Tuning a minibinder against a 2'-5' RNA ligase family protein

The surface this binder covers is mostly a patch of beta strands, where hydrophobic side chains mix with arginines and other charged residues, with a loop alongside. It belongs to a 2'-5' RNA ligase family protein from Balneolaceae. The binder has 65 residues, forming three helices and a tail.

Target: MVREALMEKPINEKALVYQFLIVFNLPKWVDKYIVQLKEEFADEFGSFPSRESKPHITIAQFTYWIQDQDTILLLLQNDLYRFKPLQIHLNGYDSFSWNNKVIYIHVDQSEDLQRLRAPFNHIKQLYNYKAEDFFIVKNPHVTIARGLQEDVFEKAKKVYLPRQYRSSFIKSKLKVLRREVIDE

Starting binder: MNEEIERANRIFAALKELEKSGELSRREVLRAHARATRGLSPEEQNDVYSKNGLAFKEPDEEDEQ

A model of the two together, with the target as the first chain:
Amino acid sequence: MVREALMEKPINEKALVYQFLIVFNLPKWVDKYIVQLKEEFADEFGSFPSRESKPHITIAQFTYWIQDQDTILLLLQNDLYRFKPLQIHLNGYDSFSWNNKVIYIHVDQSEDLQRLRAPFNHIKQLYNYKAEDFFIVKNPHVTIARGLQEDVFEKAKKVYLPRQYRSSFIKSKLKVLRREVIDE
Amino acid sequence: MNEEIERANRIFAALKELEKSGELSRREVLRAHARATRGLSPEEQNDVYSKNGLAFKEPDEEDEQ
């Protein structure tokens, strides 16, 4: 009875208390450019849900138990510690619209960027995460505006998609962000 | 703007006041956040959290807020 109780898995698998967002932050000059684009967008088309968010490139988002978070972060640090500096190339404007209408700055794919997913895939498999609990981004991007109404989205595409923007910078470190969420 | 997002934002604002007053615990508020955003996409959920001062933060930055 005591041994069985001590070895018993917690009955509530929904007792995960932190959600983690893994990102690349942007150099100050890129950050400033995106912020100015967001203000230009809002001036012309009105405010939008992501206006106040800090510009970034999302790599992964997942939920984890608070008491296990140090293990997850340690595994990420060990694999990401061997992560060699990689070049990020920002290349023009693009959009997608499947269930959220987004205008964004395109990030060129690269072999190094694709390899970055392997440690996250390993952790996802090791802990048997469901897809909705562990999301690994396949097409990294920098959001300008998200959650747009159809008419705004169509007008904004005509303004932004023809524009040119090219920038590159080196990243050697991921930023780990978290928030406290549901334990159900 | 999506009416579900607007409703979620109103609920988050009310939960903030109920937590301040001591009427709801932190855990009860977190459960209510999850329920209010259940029908939203992950990105829409993140937007609601961000608008209501609950954006993702570095562990070190928690002392600044």
């Amino acid at each position: 009875m005591v041994r069985e109780a001590l070895m018993e898995k917690p009955i509530n698998e929904k007792a995960l208390v932190y959600q983690f967002l893994i990102v690349f932050n942007l150099p100050k000059w890129v950050d400033k450019y995106i912020v100015q684009l967001k203000e230009e967008f809002a001036d012309e088309f009105g405010s939008f849900p992501s206006r106040e968010s800090k510009p970034h490139i999302t790599i992964a988002q997942f939920t984890y138990w608070i008491q296990d978070q140090d293990t997850i972060l340690l595994l990420l640090q060990n694999d990401l510690y061997r992560f060699k500096p990689l070049q990020i190339h920002l290349n023009g404007y693009d959009s997608f619209s499947w269930n959220n209408k987004v205008i964004y700055i395109h990030v060129d794919q690269s072999e190094d960027l694709q390899r970055l997913r392997a440690p996250f895939n390993h952790i996802k498999q090791l802990y048997n995460y469901k897809a909705e609990d562990f999301f690994i981004v396949k097409n990294p991007h920098v959001t300008i505006a998200r959650g747009l109404q159809e008419d705004v989205f169509e007008k904004a595409k005509k303004v932004y998609l023809p524009r040119q923007y090219r920038s590159s910078f080196i990243k050697s470190k991921l930023k780990v962000l978290r928030r406290e969420v549901i334990d159900e | 703007m999506n009416e579900e997002i607007e409703r979620a934002n109103r609920i988050f604002a009310a939960l903030k006041e109920l937590e301040k007053s001591g009427e709801l615990s932190r855990r009860e508020v977190l459960r209510a956040h999850a329920r209010a955003t259940r029908g939203l996409s992950p990105e829409e959920q993140n937007d609601v959290y961000s608008k209501n001062g609950l954006a993702f933060k570095e562990p070190d930055e928690e002392d600044e807020q």

Every structure and outcome here comes from computer prediction, with nothing measured at the bench. Each design adds binder mutations to the current lead, the best design so far, and is compared with it.

Problem: Is the E58K, E62P design predicted to outperform the starting binder?

Solution: No, it underperforms. In the binder's tail, Glu58 forms a salt bridge with target Lys175, and Glu62 with target Arg178. Lysine reverses one charge and proline removes the other, which likely suits this basic patch poorly. The mutant has no reliable pose.

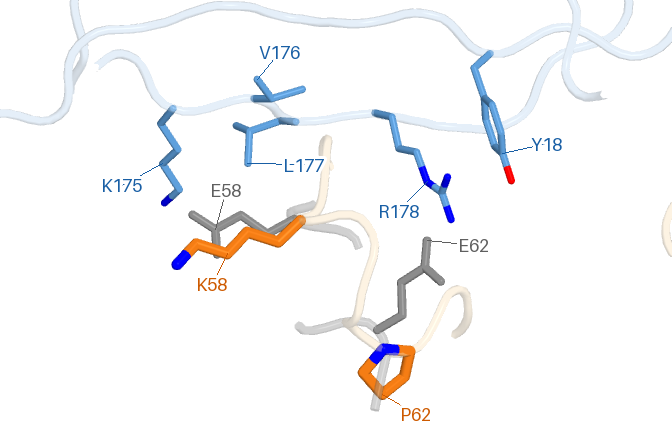
E58K and E62P with target Lys175, Leu177 and Arg178; in close-ups, old side chains are gray, new ones orange and target residues blue. Throughout, dashed lines are the polar contacts of just the one model drawn; some don't hold up in repeat predictions, and the text doesn't count them.

Problem: Do R27Y, P42R and K51R leave predicted binding intact?

Solution: No, they impair it. Binder Arg27 in helix 2 and Pro42 and Lys51 in helix 3 have no steady hold on the target, and the mutant's placement is uncertain, so contacts do not explain the drop.

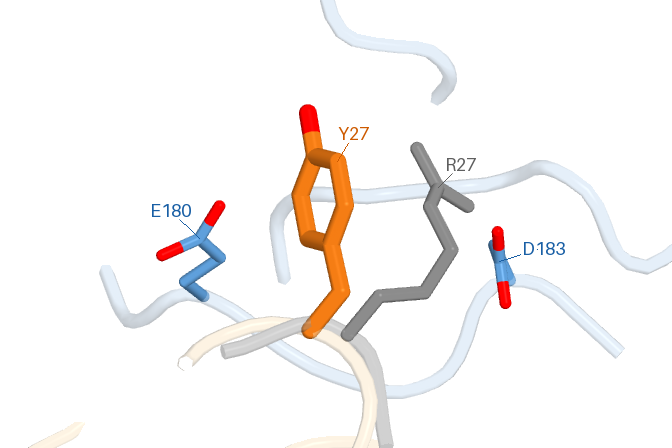
R27Y overlaid on the lead's pose, with target Glu180 and Asp183.

Problem: Is the R26Y, N46K, K57R design expected to bind less well than the current lead?

Solution: Yes, far less well, and it finds no dependable pose. Binder Arg26 pairs with target Glu180, which neutral tyrosine cannot do by charge. Binder Asn46 hydrogen-bonds to target Gln61 and Arg179, where a longer, positive lysine may clash. Binder Lys57 bonds backbone to backbone with target Arg178. The blame cannot be divided.

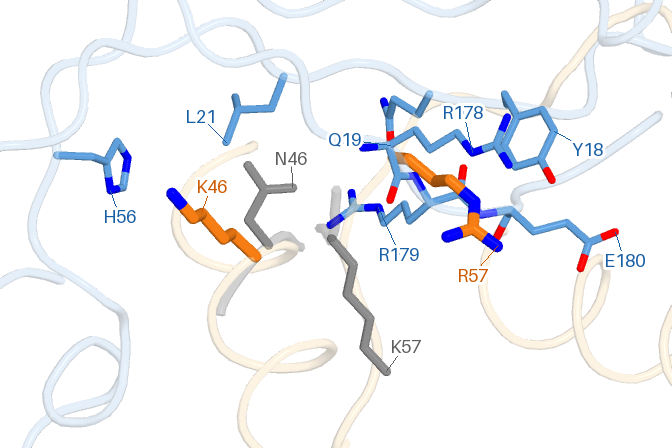
K57R and N46K overlaid on the lead's pose, with target Leu21, Arg178 and Arg179.

Problem: Does the R26Y, Y49N, E62D design beat the current lead in the prediction?

Solution: No, it falls far behind, without a trustworthy pose. Besides removing the charge facing target Glu180, it shrinks binder Tyr49, which rests against target Arg179, and shortens the acid reaching target Arg178. Each could contribute.

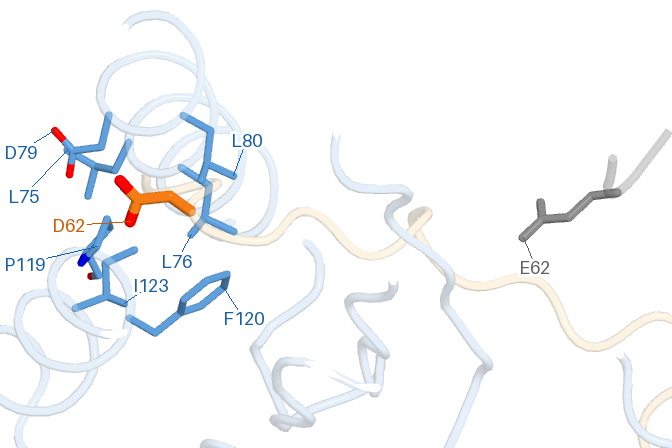
E62D overlaid on the lead's pose, with target Leu76, Asp79 and Phe120.

Problem: Does modelled binding survive R35Y and Y49D?

Solution: No, it suffers badly, and the pose is unresolved. Binder Arg35 makes no steady contact, while Tyr49 lies on target Arg179. Both Tyr49 replacements accompany large losses, hinting that this arginine prefers a broad ring even to an opposite charge, though neither is tested alone.

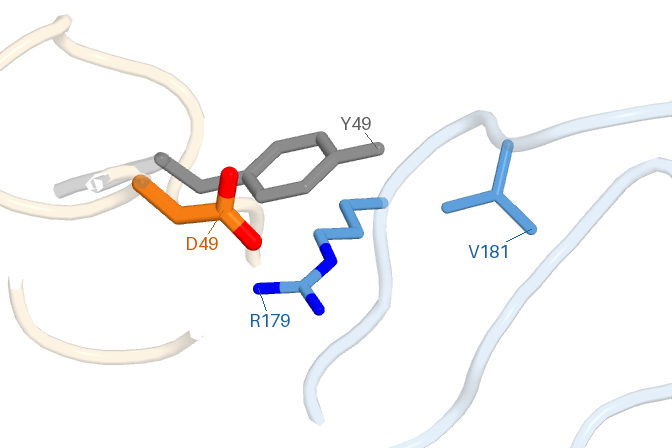
Y49D overlaid on the lead's pose, with target Arg179 and Val181.

Problem: Do K57M and E58D weaken predicted binding?

Solution: Yes, the design binds less well in the model and has no clear placement. Methionine could keep binder Lys57's backbone bond to target Arg178. Aspartate keeps binder Glu58's charge but may be too short to pack on target Leu177 and reach Lys175.

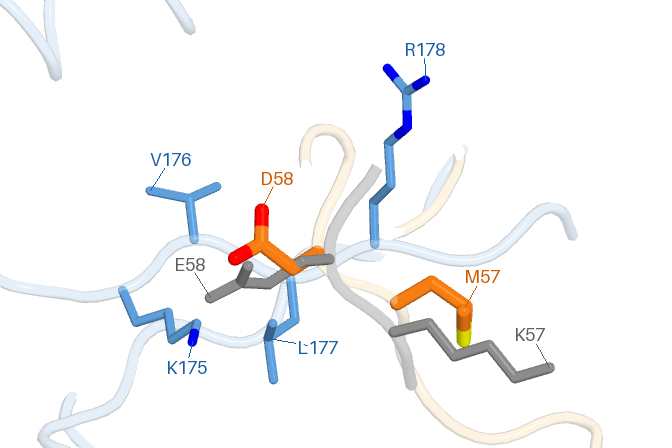
E58D and K57M with target Lys175, Leu177 and Arg178.

Problem: Is it fair to say that the R27Y, A34Q design is predicted to outperform the current lead?

Solution: Yes, it does, and it becomes the lead. In helix 2, binder Arg27 has no steady contact and Ala34 only grazes target Ile182. Tyr27 now packs against target Ile11 and Ile182 and hydrogen-bonds to the Asn12 backbone. Gln34 covers target Val181 and Ile182 and bonds to the Ile182 backbone. Both pair nonpolar surface with a polar tip, which probably suits this patch, though their shares are unknown.

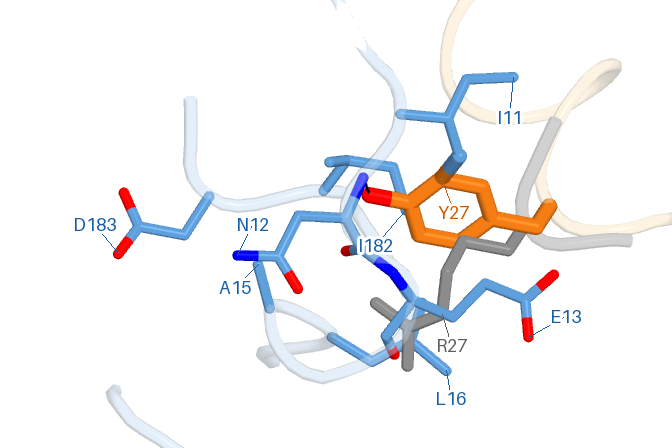
R27Y with target Ile11, Asn12 and Ile182.

Problem: Do A14E, P42R and K57H preserve computed binding?

Solution: No, it drops sharply, and no convincing pose emerges. Binder Ala14 in helix 1 only brushes target Val2, as Pro42 does target Gln61. Histidine might disturb the tail's backbone bond to target Arg178, but the contacts single out no cause.

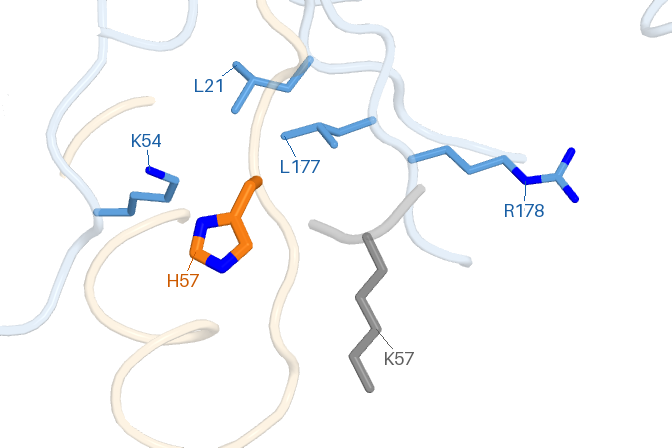
K57H overlaid on the lead's pose, with target Leu21, Leu177 and Arg178.

Problem: Is the P42R, A55G design modelled to bind less well than the current lead?

Solution: No, it binds better in the model and takes the lead. Where binder Pro42 scarcely reaches target Gln61, the long Arg42 packs on Gln61 and Phe135, a plausible fit since arginine favors aromatic rings. Binder Gly55 lightly touches target Arg178 and Arg179, where alanine has no steady contact. The pose shifts and binder Glu62 loses its salt bridge, so that pairing appears dispensable. P42R also features in two weaker designs, so its companions may matter.

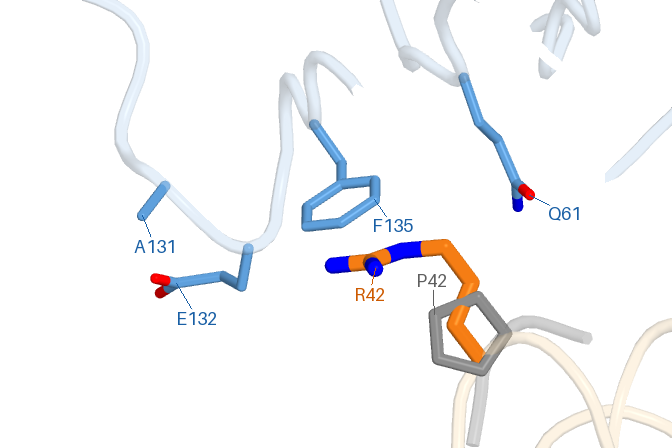
P42R with target Gln61 and Phe135.

Problem: Does the K51R, K57H design come out ahead in predicted binding?

Solution: No, it trails by a wide margin, with no settled pose. Binder Lys51 has no steady contact, and Lys57 holds target Arg178 through its backbone. Every design replacing Lys57 loses ground, but so do both with K51R, leaving the cause open.

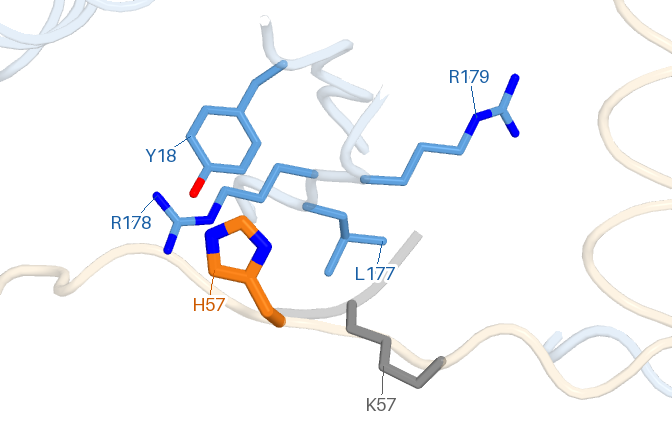
K57H overlaid on the lead's pose, with target Leu177, Arg178 and Arg179.

Problem: Do S50A, L54Q and D63P leave expected binding intact?

Solution: Yes, and they improve it, giving a new lead. The contacts do not show why. Binder position 50 gives up a faint touch on target Ser53, position 54 still skims target Arg179, and position 63 has no steady partner. Binder Asn2 even leaves target Gln149, and binder Arg31 loses a salt bridge to target Glu184.

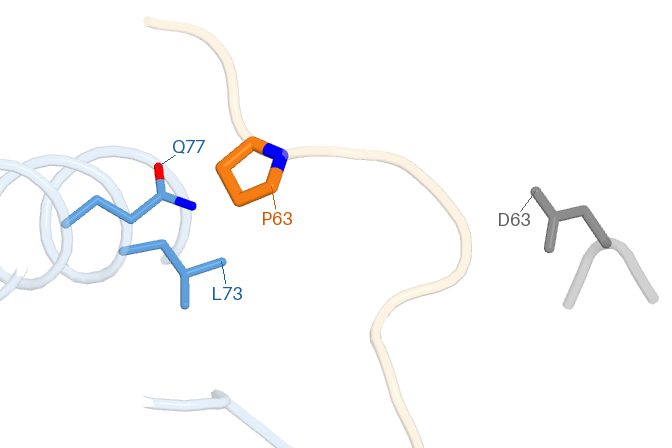
D63P with the previous binder overlaid on the new pose, beside target Leu73 and Gln77.

Problem: Do S41Y, F56E and P63F lower predicted binding?

Solution: Yes, by a lot, leaving no credible pose. Binder Phe56 nestles among target Gln19, Phe20, Leu21, Gln61 and Leu177 through Arg179, where a charged glutamate is likely a poor substitute. Tyrosine may also upset binder Ser41's packing on target Asn99 and hydrogen bond to Asn100. Binder Pro63 has no steady contact to lose.

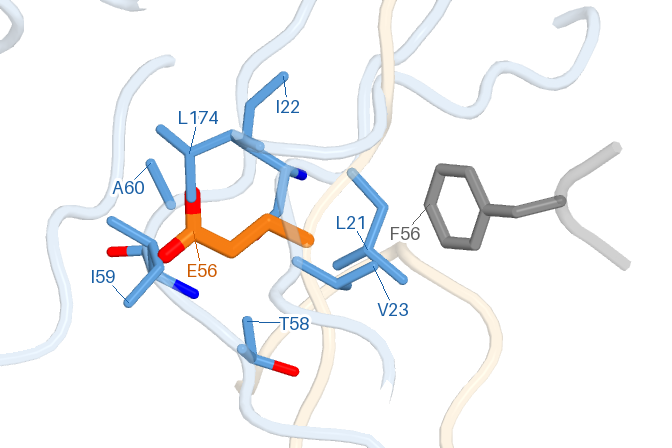
F56E overlaid on the lead's pose, with target Leu21, Ile59 and Ala60.

Problem: Is the R42P, P63E design computed to outperform the current lead?

Solution: No, it underperforms. Restoring proline removes binder Arg42's packing on target Gln61 and Phe135 and the hydrogen bond it makes to Gln61 in this lead. Neighboring Glu43 loses its salt bridge to target Arg146. Position 63 stays free of steady contacts, so Arg42 is the likelier explanation.

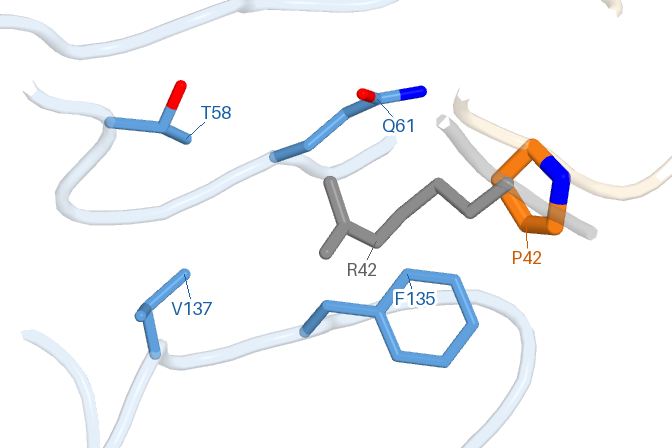
R42P with target Gln61 and Phe135.

Problem: Does predicted binding hold up under F56R and Q65E?

Solution: No, it is severely impaired, and the binder cannot be placed reliably. Binder Gln65 only grazes target Gln77, so suspicion falls on position 56, where arginine would bring positive charge among target leucines and arginines.

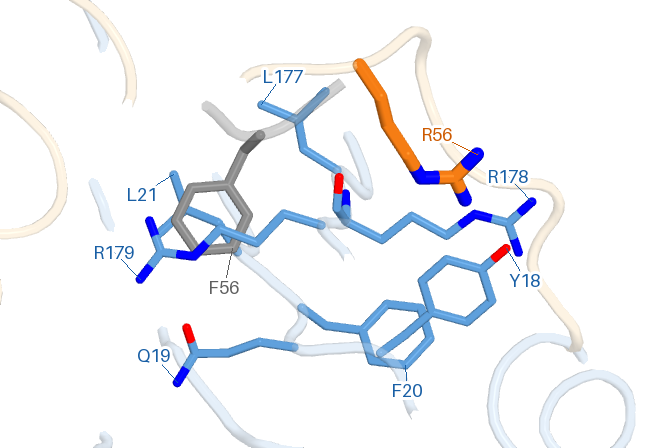
F56R overlaid on the lead's pose, with target Leu21, Leu177 and Arg179.

Problem: Is the L30Y, F56Y design expected to bind less well than the current lead?

Solution: Yes, far less well, despite added contacts. Binder Tyr30 keeps leucine's contacts with target Glu180 and Ile182 and adds Leu16 and Val181. Binder Tyr56 keeps phenylalanine's neighbors and hydrogen-bonds to target Gln61, while binder Arg42 loses its bond to that residue. The hydroxyl may compete for Gln61, or either tyrosine may crowd the site; the contacts do not settle it.

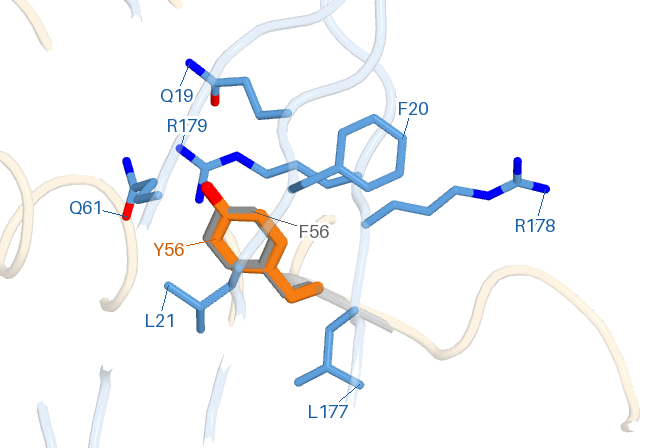
F56Y with target Phe20, Leu21, Gln61 and Leu177.

The best design carries R27Y, A34Q, P42R, S50A, L54Q, A55G and D63P. It is predicted to bind far better than the start, with a confidently modelled interface.

Final binder: MNEEIERANRIFAALKELEKSGELSRYEVLRAHQRATRGLSREEQNDVYAKNGQGFKEPDEEPEQ

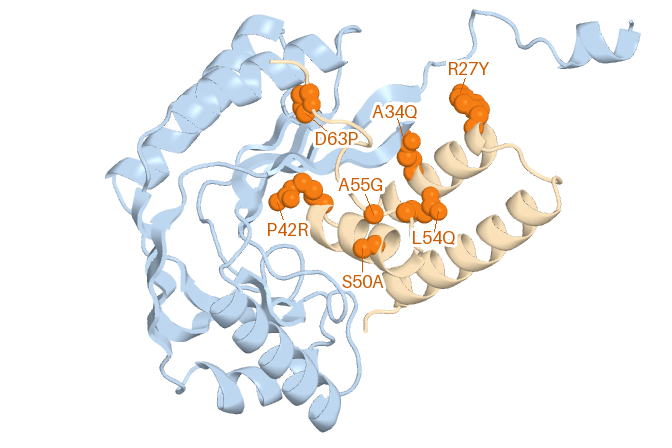
The final complex, with the target pale blue, the binder pale orange and mutated side chains as orange spheres.

For this target, the predictions favor a phenylalanine at binder position 56, beside target Leu21 and Leu177, followed by Lys57 and Glu58 to hold the Arg178 backbone and Lys175. On helix 2, they favor Arg26 opposite target Glu180, with Tyr27, Leu30 and Gln34 covering target Ile182. On helix 3, they favor a long arginine at 42 against target Gln61 and Phe135, acids at 43 and 47 facing target Arg146, and polar Asn46 and aromatic Tyr49 against target Arg179.

They disfavor charge or an added hydroxyl at binder position 56, a small side chain at 49, a reversed or shortened acid at 58, proline at 42, and replacing Arg26 or Lys57. Since the mutations always come in groups, each of these preferences remains an inference.